Design review of a nanobody against an Arthrobacter Amphi-Trp domain-containing protein

A lone tyrosine was the only aromatic residue at the binding site on this Amphi-Trp domain-containing protein from Arthrobacter. It sat on a strand next to a helix bearing both charged and nonpolar side chains. All complexes described here were modelled, and the binding outcomes were predicted from them rather than measured.

Target sequence: MVRYSALEKASSKHPHDWGRAMASAMTKLAEAARIDGRDLEHDFFFGEELQLRIDEDNDGVMVNLTWAAPETGGAPEDSAA

Starting nanobody: QVQLVESGGGLVQAGGSLRLACIASGRTANILIMAWFRQAPGKEREFVAAINTYDGDTYYGESVKGRFTISRDNAKNTVYLQMNRLKPEDTAVYFCAAATFIREGVFEPKEFQFWGQGTQVTVSS

Numbering runs sequentially along each chain, not by an antibody scheme. In the starting design, the binder's CDR3 residues T100, I102 and E104 paired backbone to backbone with the target strand at L7, S5 and R3. Between them, binder F101 and R103 bridged that strand and the target helix, while CDR1 and CDR2 lay around target S5 to K9 and neighboring residues.

Variant 1. F101L/R103D, both in CDR3, was predicted to bind far more weakly than the starting design. F101 had nestled among target A6, K28, E31 and A32, while R103 had lain against target V2 and Y4 and formed a salt bridge with D36. The variant could not be placed reliably. Losing the ring and bringing an acid toward target D36 were both plausible costs, which this pair could not separate.

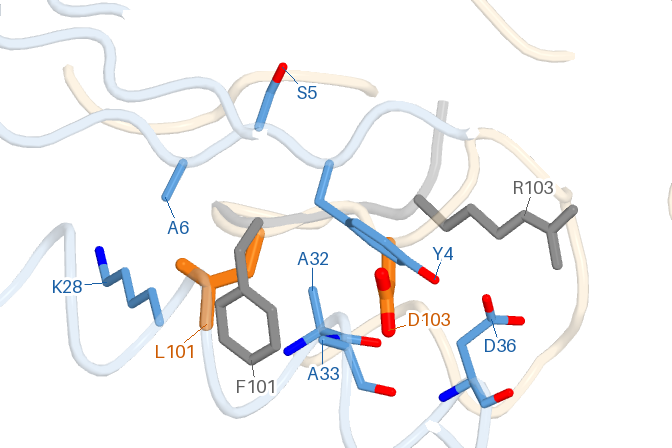
F101L/R103D laid onto the earlier pose, with old side chains gray, new ones orange and target residues, including Y4, A6, K28, A32 and D36, blue. These views use one predicted model apiece and draw its polar contacts as dashes; a bond that most other predictions lack is treated as absent in the text.

Variant 2. F101L alone was expected to hurt badly, and it yielded no dependable complex. Leucine kept the hydrophobic character but lacked the broad, flat ring that had spanned target A6 on the strand and K28, E31 and A32 on the helix. This suggested that size and shape mattered in that space.

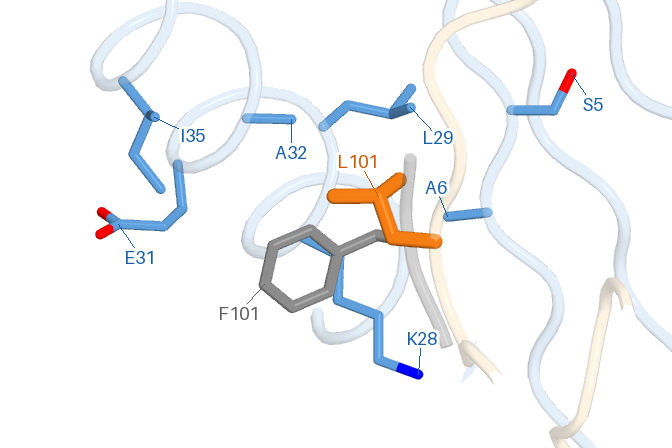
F101L among target A6, K28, E31, A32 and I35.

Variant 3. The CDR3 pair F101S/E104G was predicted to impair binding severely. E104 had made a salt bridge with target R3 and a hydrogen bond to S5, besides its backbone pairing. Glycine removed that side chain and may have loosened the loop, while serine offered little to replace the ring. The binder's position became uncertain, and neither change could be blamed alone.

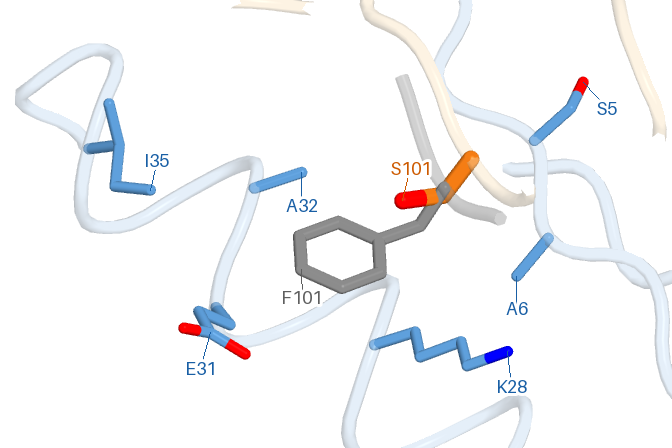
F101S near target A6, K28, E31 and A32.

Variant 4. With L32S/Y54N, the nanobody was predicted to bind much more weakly. L32 in CDR1 had covered target S5 and L7. Y54 in CDR2 had rested on target L7, R53 and N64, with hydrogen bonds to R53 and D55. Two smaller polar residues may have left target L7 poorly covered, although no trustworthy structure emerged to show it.

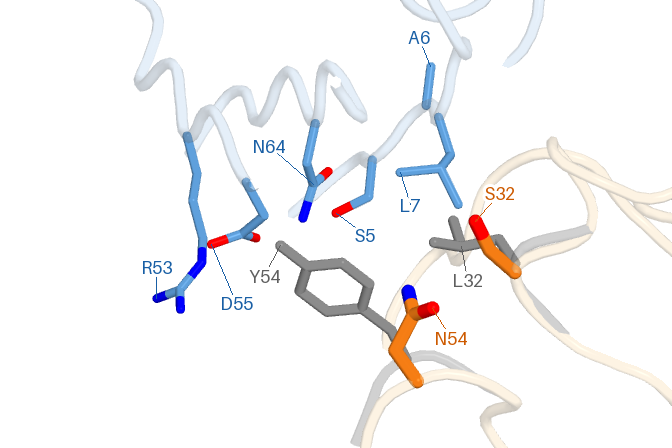
L32S/Y54N overlaid on the earlier pose beside target S5, L7, R53, D55 and N64.

Variant 5. A29G in CDR1 was expected to make little difference. Alanine had leaned on target K9, whereas glycine only grazed target L7, K9 and M62. The methyl group apparently contributed little, and the change was not kept.

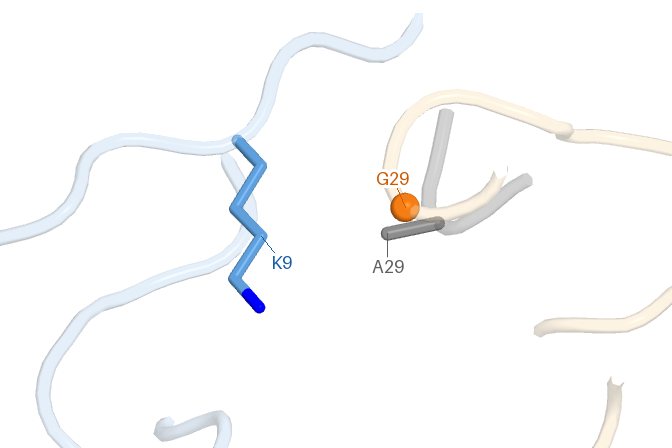
A29G beside target K9.

Variant 6. L32I/F101D was predicted to impair binding greatly, leaving no credible bound arrangement. Aspartate would have put a negative charge where the ring had met target A6, A32 and the acidic E31. Isoleucine, branched closer to the backbone, may also have fitted differently over target S5 and L7, but its own effect was not isolated.

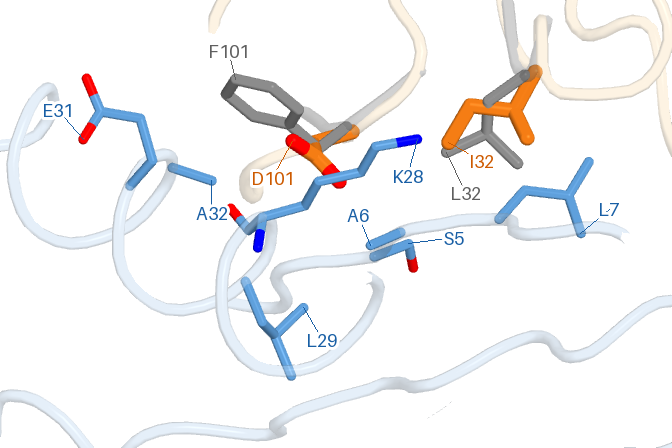
L32I/F101D laid onto the earlier pose with target S5, A6, L7, K28, E31 and A32.

Variant 7. F101N was predicted to bind more weakly. Asparagine still touched target A6, K28 and A32 and added a hydrogen bond to the K28 backbone, but lost the contact with E31. That bond may have partly offset the missing ring, which would explain why a polar amide fared less badly here than leucine.

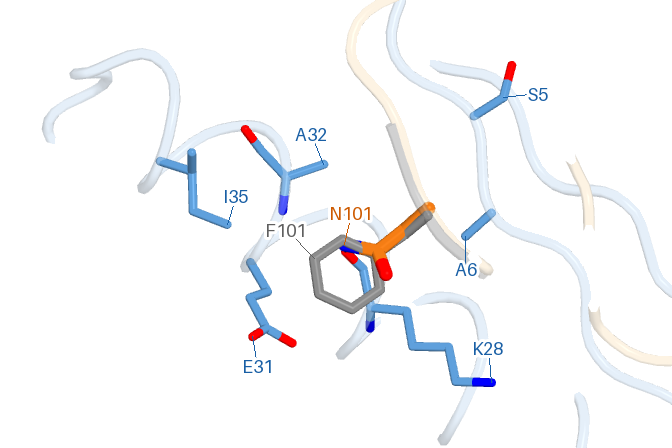
F101N with target A6, K28, E31 and A32.

Variant 8. R103G was expected to hurt severely, and the model no longer settled on a reliable placement. Glycine could supply neither the salt bridge to target D36 nor the long side chain that had lain along V2 and Y4. This single change showed that R103 mattered in its own right, though charge, packing and loop stiffness could all have contributed.

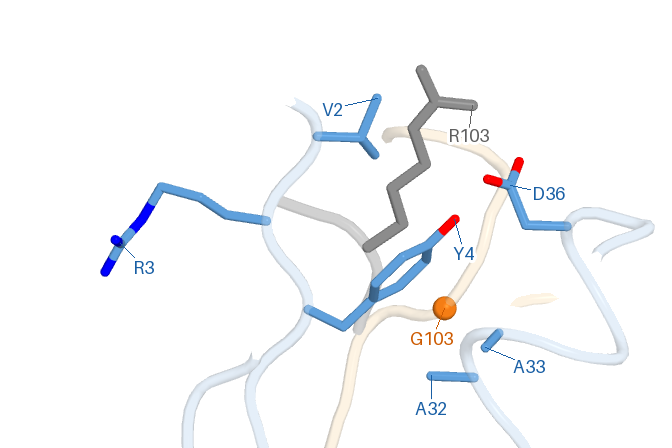
R103G overlaid on the earlier pose near target V2, Y4 and D36.

Variant 9. I31K/L32V in CDR1 was predicted to bind far more weakly. I31 had only brushed target L7, while L32 had sat against S5 and L7. The shorter valine may have fallen short of the strand, or lysine may have disturbed the loop. The resulting complex was too uncertain to decide between them.

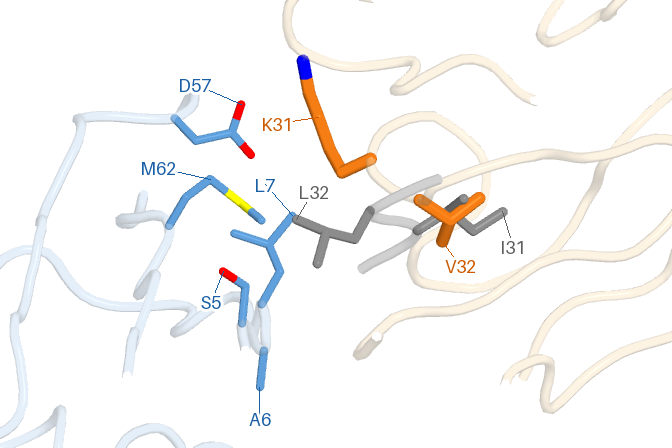
I31K/L32V laid onto the earlier pose with target S5, L7, D57 and M62.

Variant 10. I31L left predicted binding essentially unchanged. Like isoleucine, leucine made only glancing contact with target L7, consistent with a mild swap at the edge of the interface. The starting design remained the current lead.

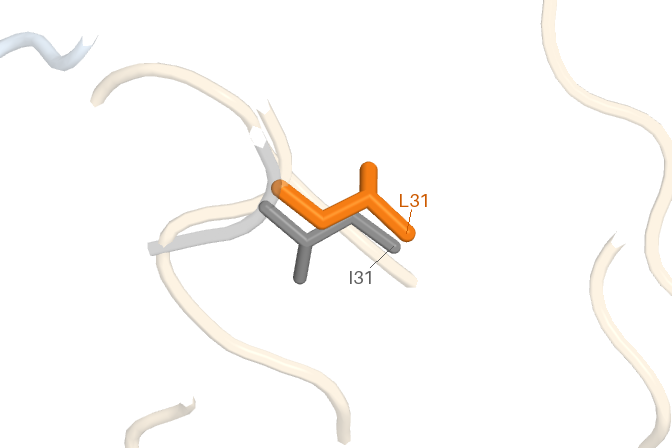
I31L, with no target residue close enough to be drawn.

Variant 11. F101Q/K110W in CDR3 was expected to hurt greatly. K110 had rested against I35 on the target helix, and without a dependable complex the tryptophan's fit was unknown. Given the single changes at binder position 101, losing the ring could have been enough, so this variant said little about position 110.

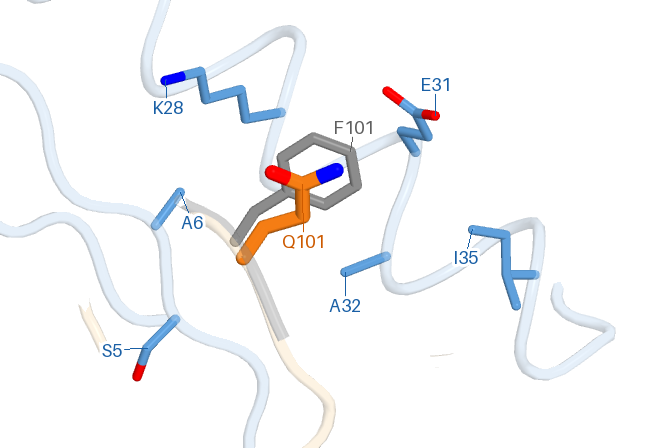
F101Q near target A6, K28, A32 and I35.

Variant 12. Y54Q/I102S was predicted to improve binding, and it became the current lead. In CDR2, glutamine stayed against target L7 but gave up tyrosine's contacts with R53, D55 and N64. In CDR3, serine preserved the backbone hydrogen bond with target S5, while nearby binder E104 lost its packing against that residue. These contacts did not explain the gain.

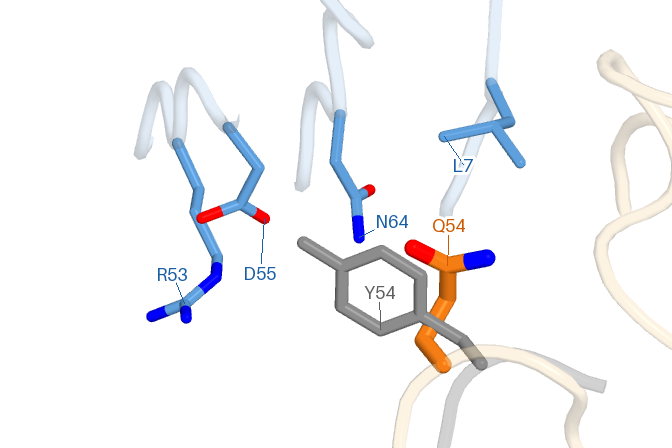
Y54Q with target L7, R53, D55 and N64.

Variant 13. Adding N30D in CDR1 gave a design predicted to bind more tightly, and the change was carried forward. Aspartate retained asparagine's packing against target E8 and its hydrogen bond to the K9 backbone, and it gained a salt bridge with target K28. It also brought like charge close to target E8, but binder R27 now formed a salt bridge with that glutamate. The new ion pairs probably outweighed the repulsion.

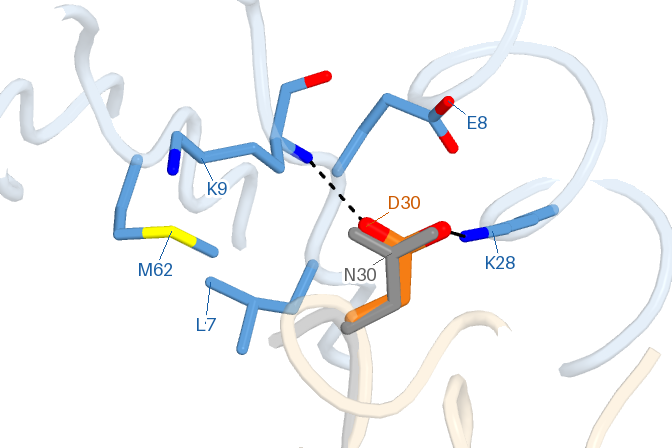
N30D beside target E8, K9 and K28.

Variant 14. The reversion Q54Y was predicted to impair binding relative to the current lead. Tyrosine kept the contact with target L7 and added packing against N64 and a hydrogen bond to D55, so the wider contact did not account for the result. With binder S102 held constant, this comparison isolated a preference for glutamine, and Q54 stayed.

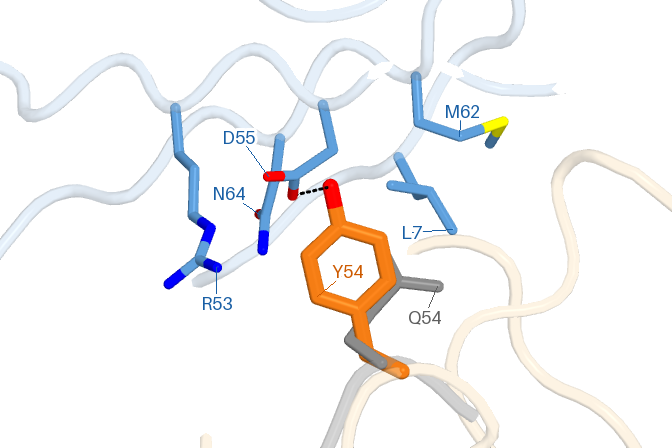
Q54Y near target L7, R53, D55 and N64.

Variant 15. L32R/F101L was predicted to bind much more weakly than the current lead and gave no reliable structure. Arginine introduced a long, charged side chain where leucine had covered target S5 and L7. Because F101L alone had already been very costly in the starting design, arginine's share of the loss remained unknown.

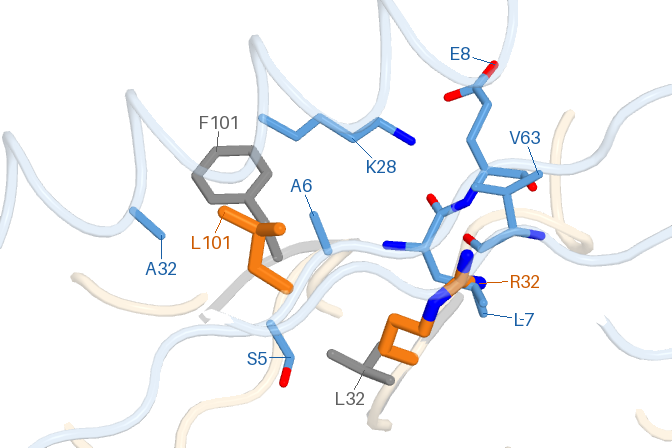
L32R/F101L overlaid on the earlier pose with target S5, A6, L7, K28 and A32.

Variant 16. E111R in CDR3 was expected to help greatly, and it joined the current lead. The glutamate had no stable target contact in the preceding lead, and in the starting design it had sat near the like-charged target D36. Arginine formed a salt bridge with D36, lay against target I35 and donated a hydrogen bond to the A32 backbone. Binder F101 also reached target I35, while binder E104 lost its hydrogen bond to target S5. The charge reversal appeared to turn an idle position into another anchor on the helix.

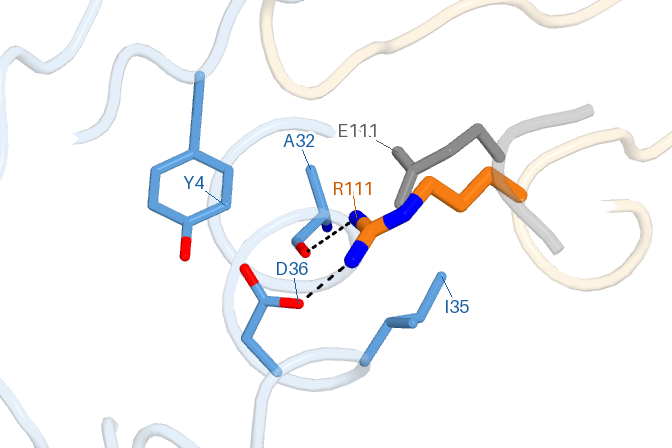
E111R with target Y4, A32, I35 and D36.

Variant 17. S102R was expected neither to help nor to hurt appreciably. Arginine made the same backbone hydrogen bond with target S5 as serine and isoleucine before it, suggesting that this CDR3 position worked mainly through its main chain. S102 was retained.

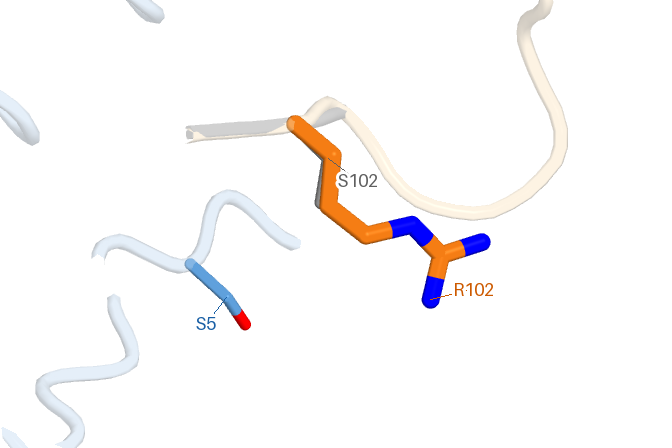
S102R beside target S5.

Variant 18. T100E/K110R in CDR3 was predicted to bind about as tightly as the current lead. Glutamate kept threonine's backbone pairing with target L7 and its packing against K28, and added a salt bridge to that lysine. Arginine rested on target I35 as K110 had. The extra bridge may have added little because binder D30 already paired with target K28, although the two changes could also have offset each other. Neither was kept.

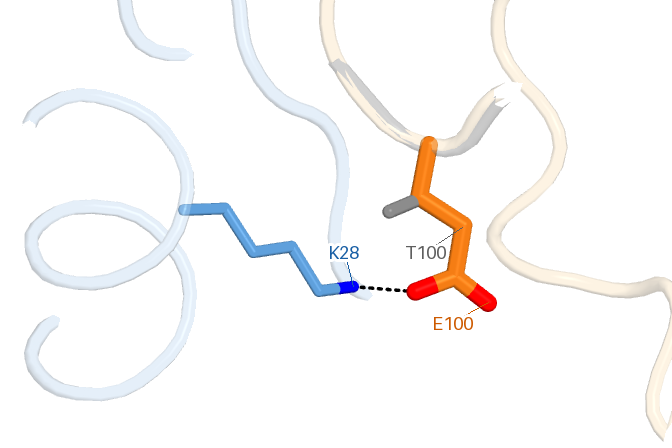
T100E beside target K28.

The best design overall was variant 16, which carried N30D/Y54Q/I102S/E111R. It was predicted to bind far more tightly than the starting nanobody, and its interface was modelled with confidence.

Final nanobody: QVQLVESGGGLVQAGGSLRLACIASGRTADILIMAWFRQAPGKEREFVAAINTQDGDTYYGESVKGRFTISRDNAKNTVYLQMNRLKPEDTAVYFCAAATFSREGVFEPKRFQFWGQGTQVTVSS

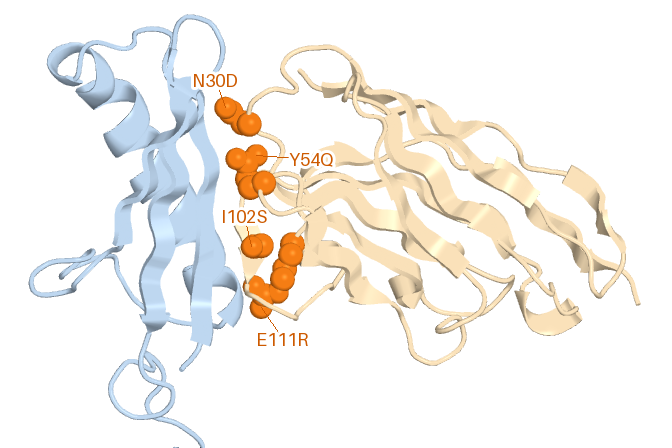
The whole final complex, with the target pale blue, the binder pale orange and the side chains changed by N30D/Y54Q/I102S/E111R as orange spheres.

The predictions favored a binder whose CDR3 backbone paired with target L7, S5 and R3 through positions 100, 102 and 104, with phenylalanine at 101 filling the space between strand and helix. Around that core, they favored charges matched to the helix: arginines at binder positions 103 and 111 for target D36, and aspartate at binder position 30 for target K28. Beside target L7, glutamine was preferred to tyrosine at binder position 54. Binder L32 and E104 seemed prudent to keep, although both were changed only in combination.

The changes to avoid were replacing binder F101, even with hydrophobic leucine, and removing the side chain of binder R103. Binder positions 29, 31 and 102 tolerated the swaps tried, as did 100 and 110 in the pair T100E/K110R. An added hydrogen bond or salt bridge did not by itself ensure tighter predicted binding.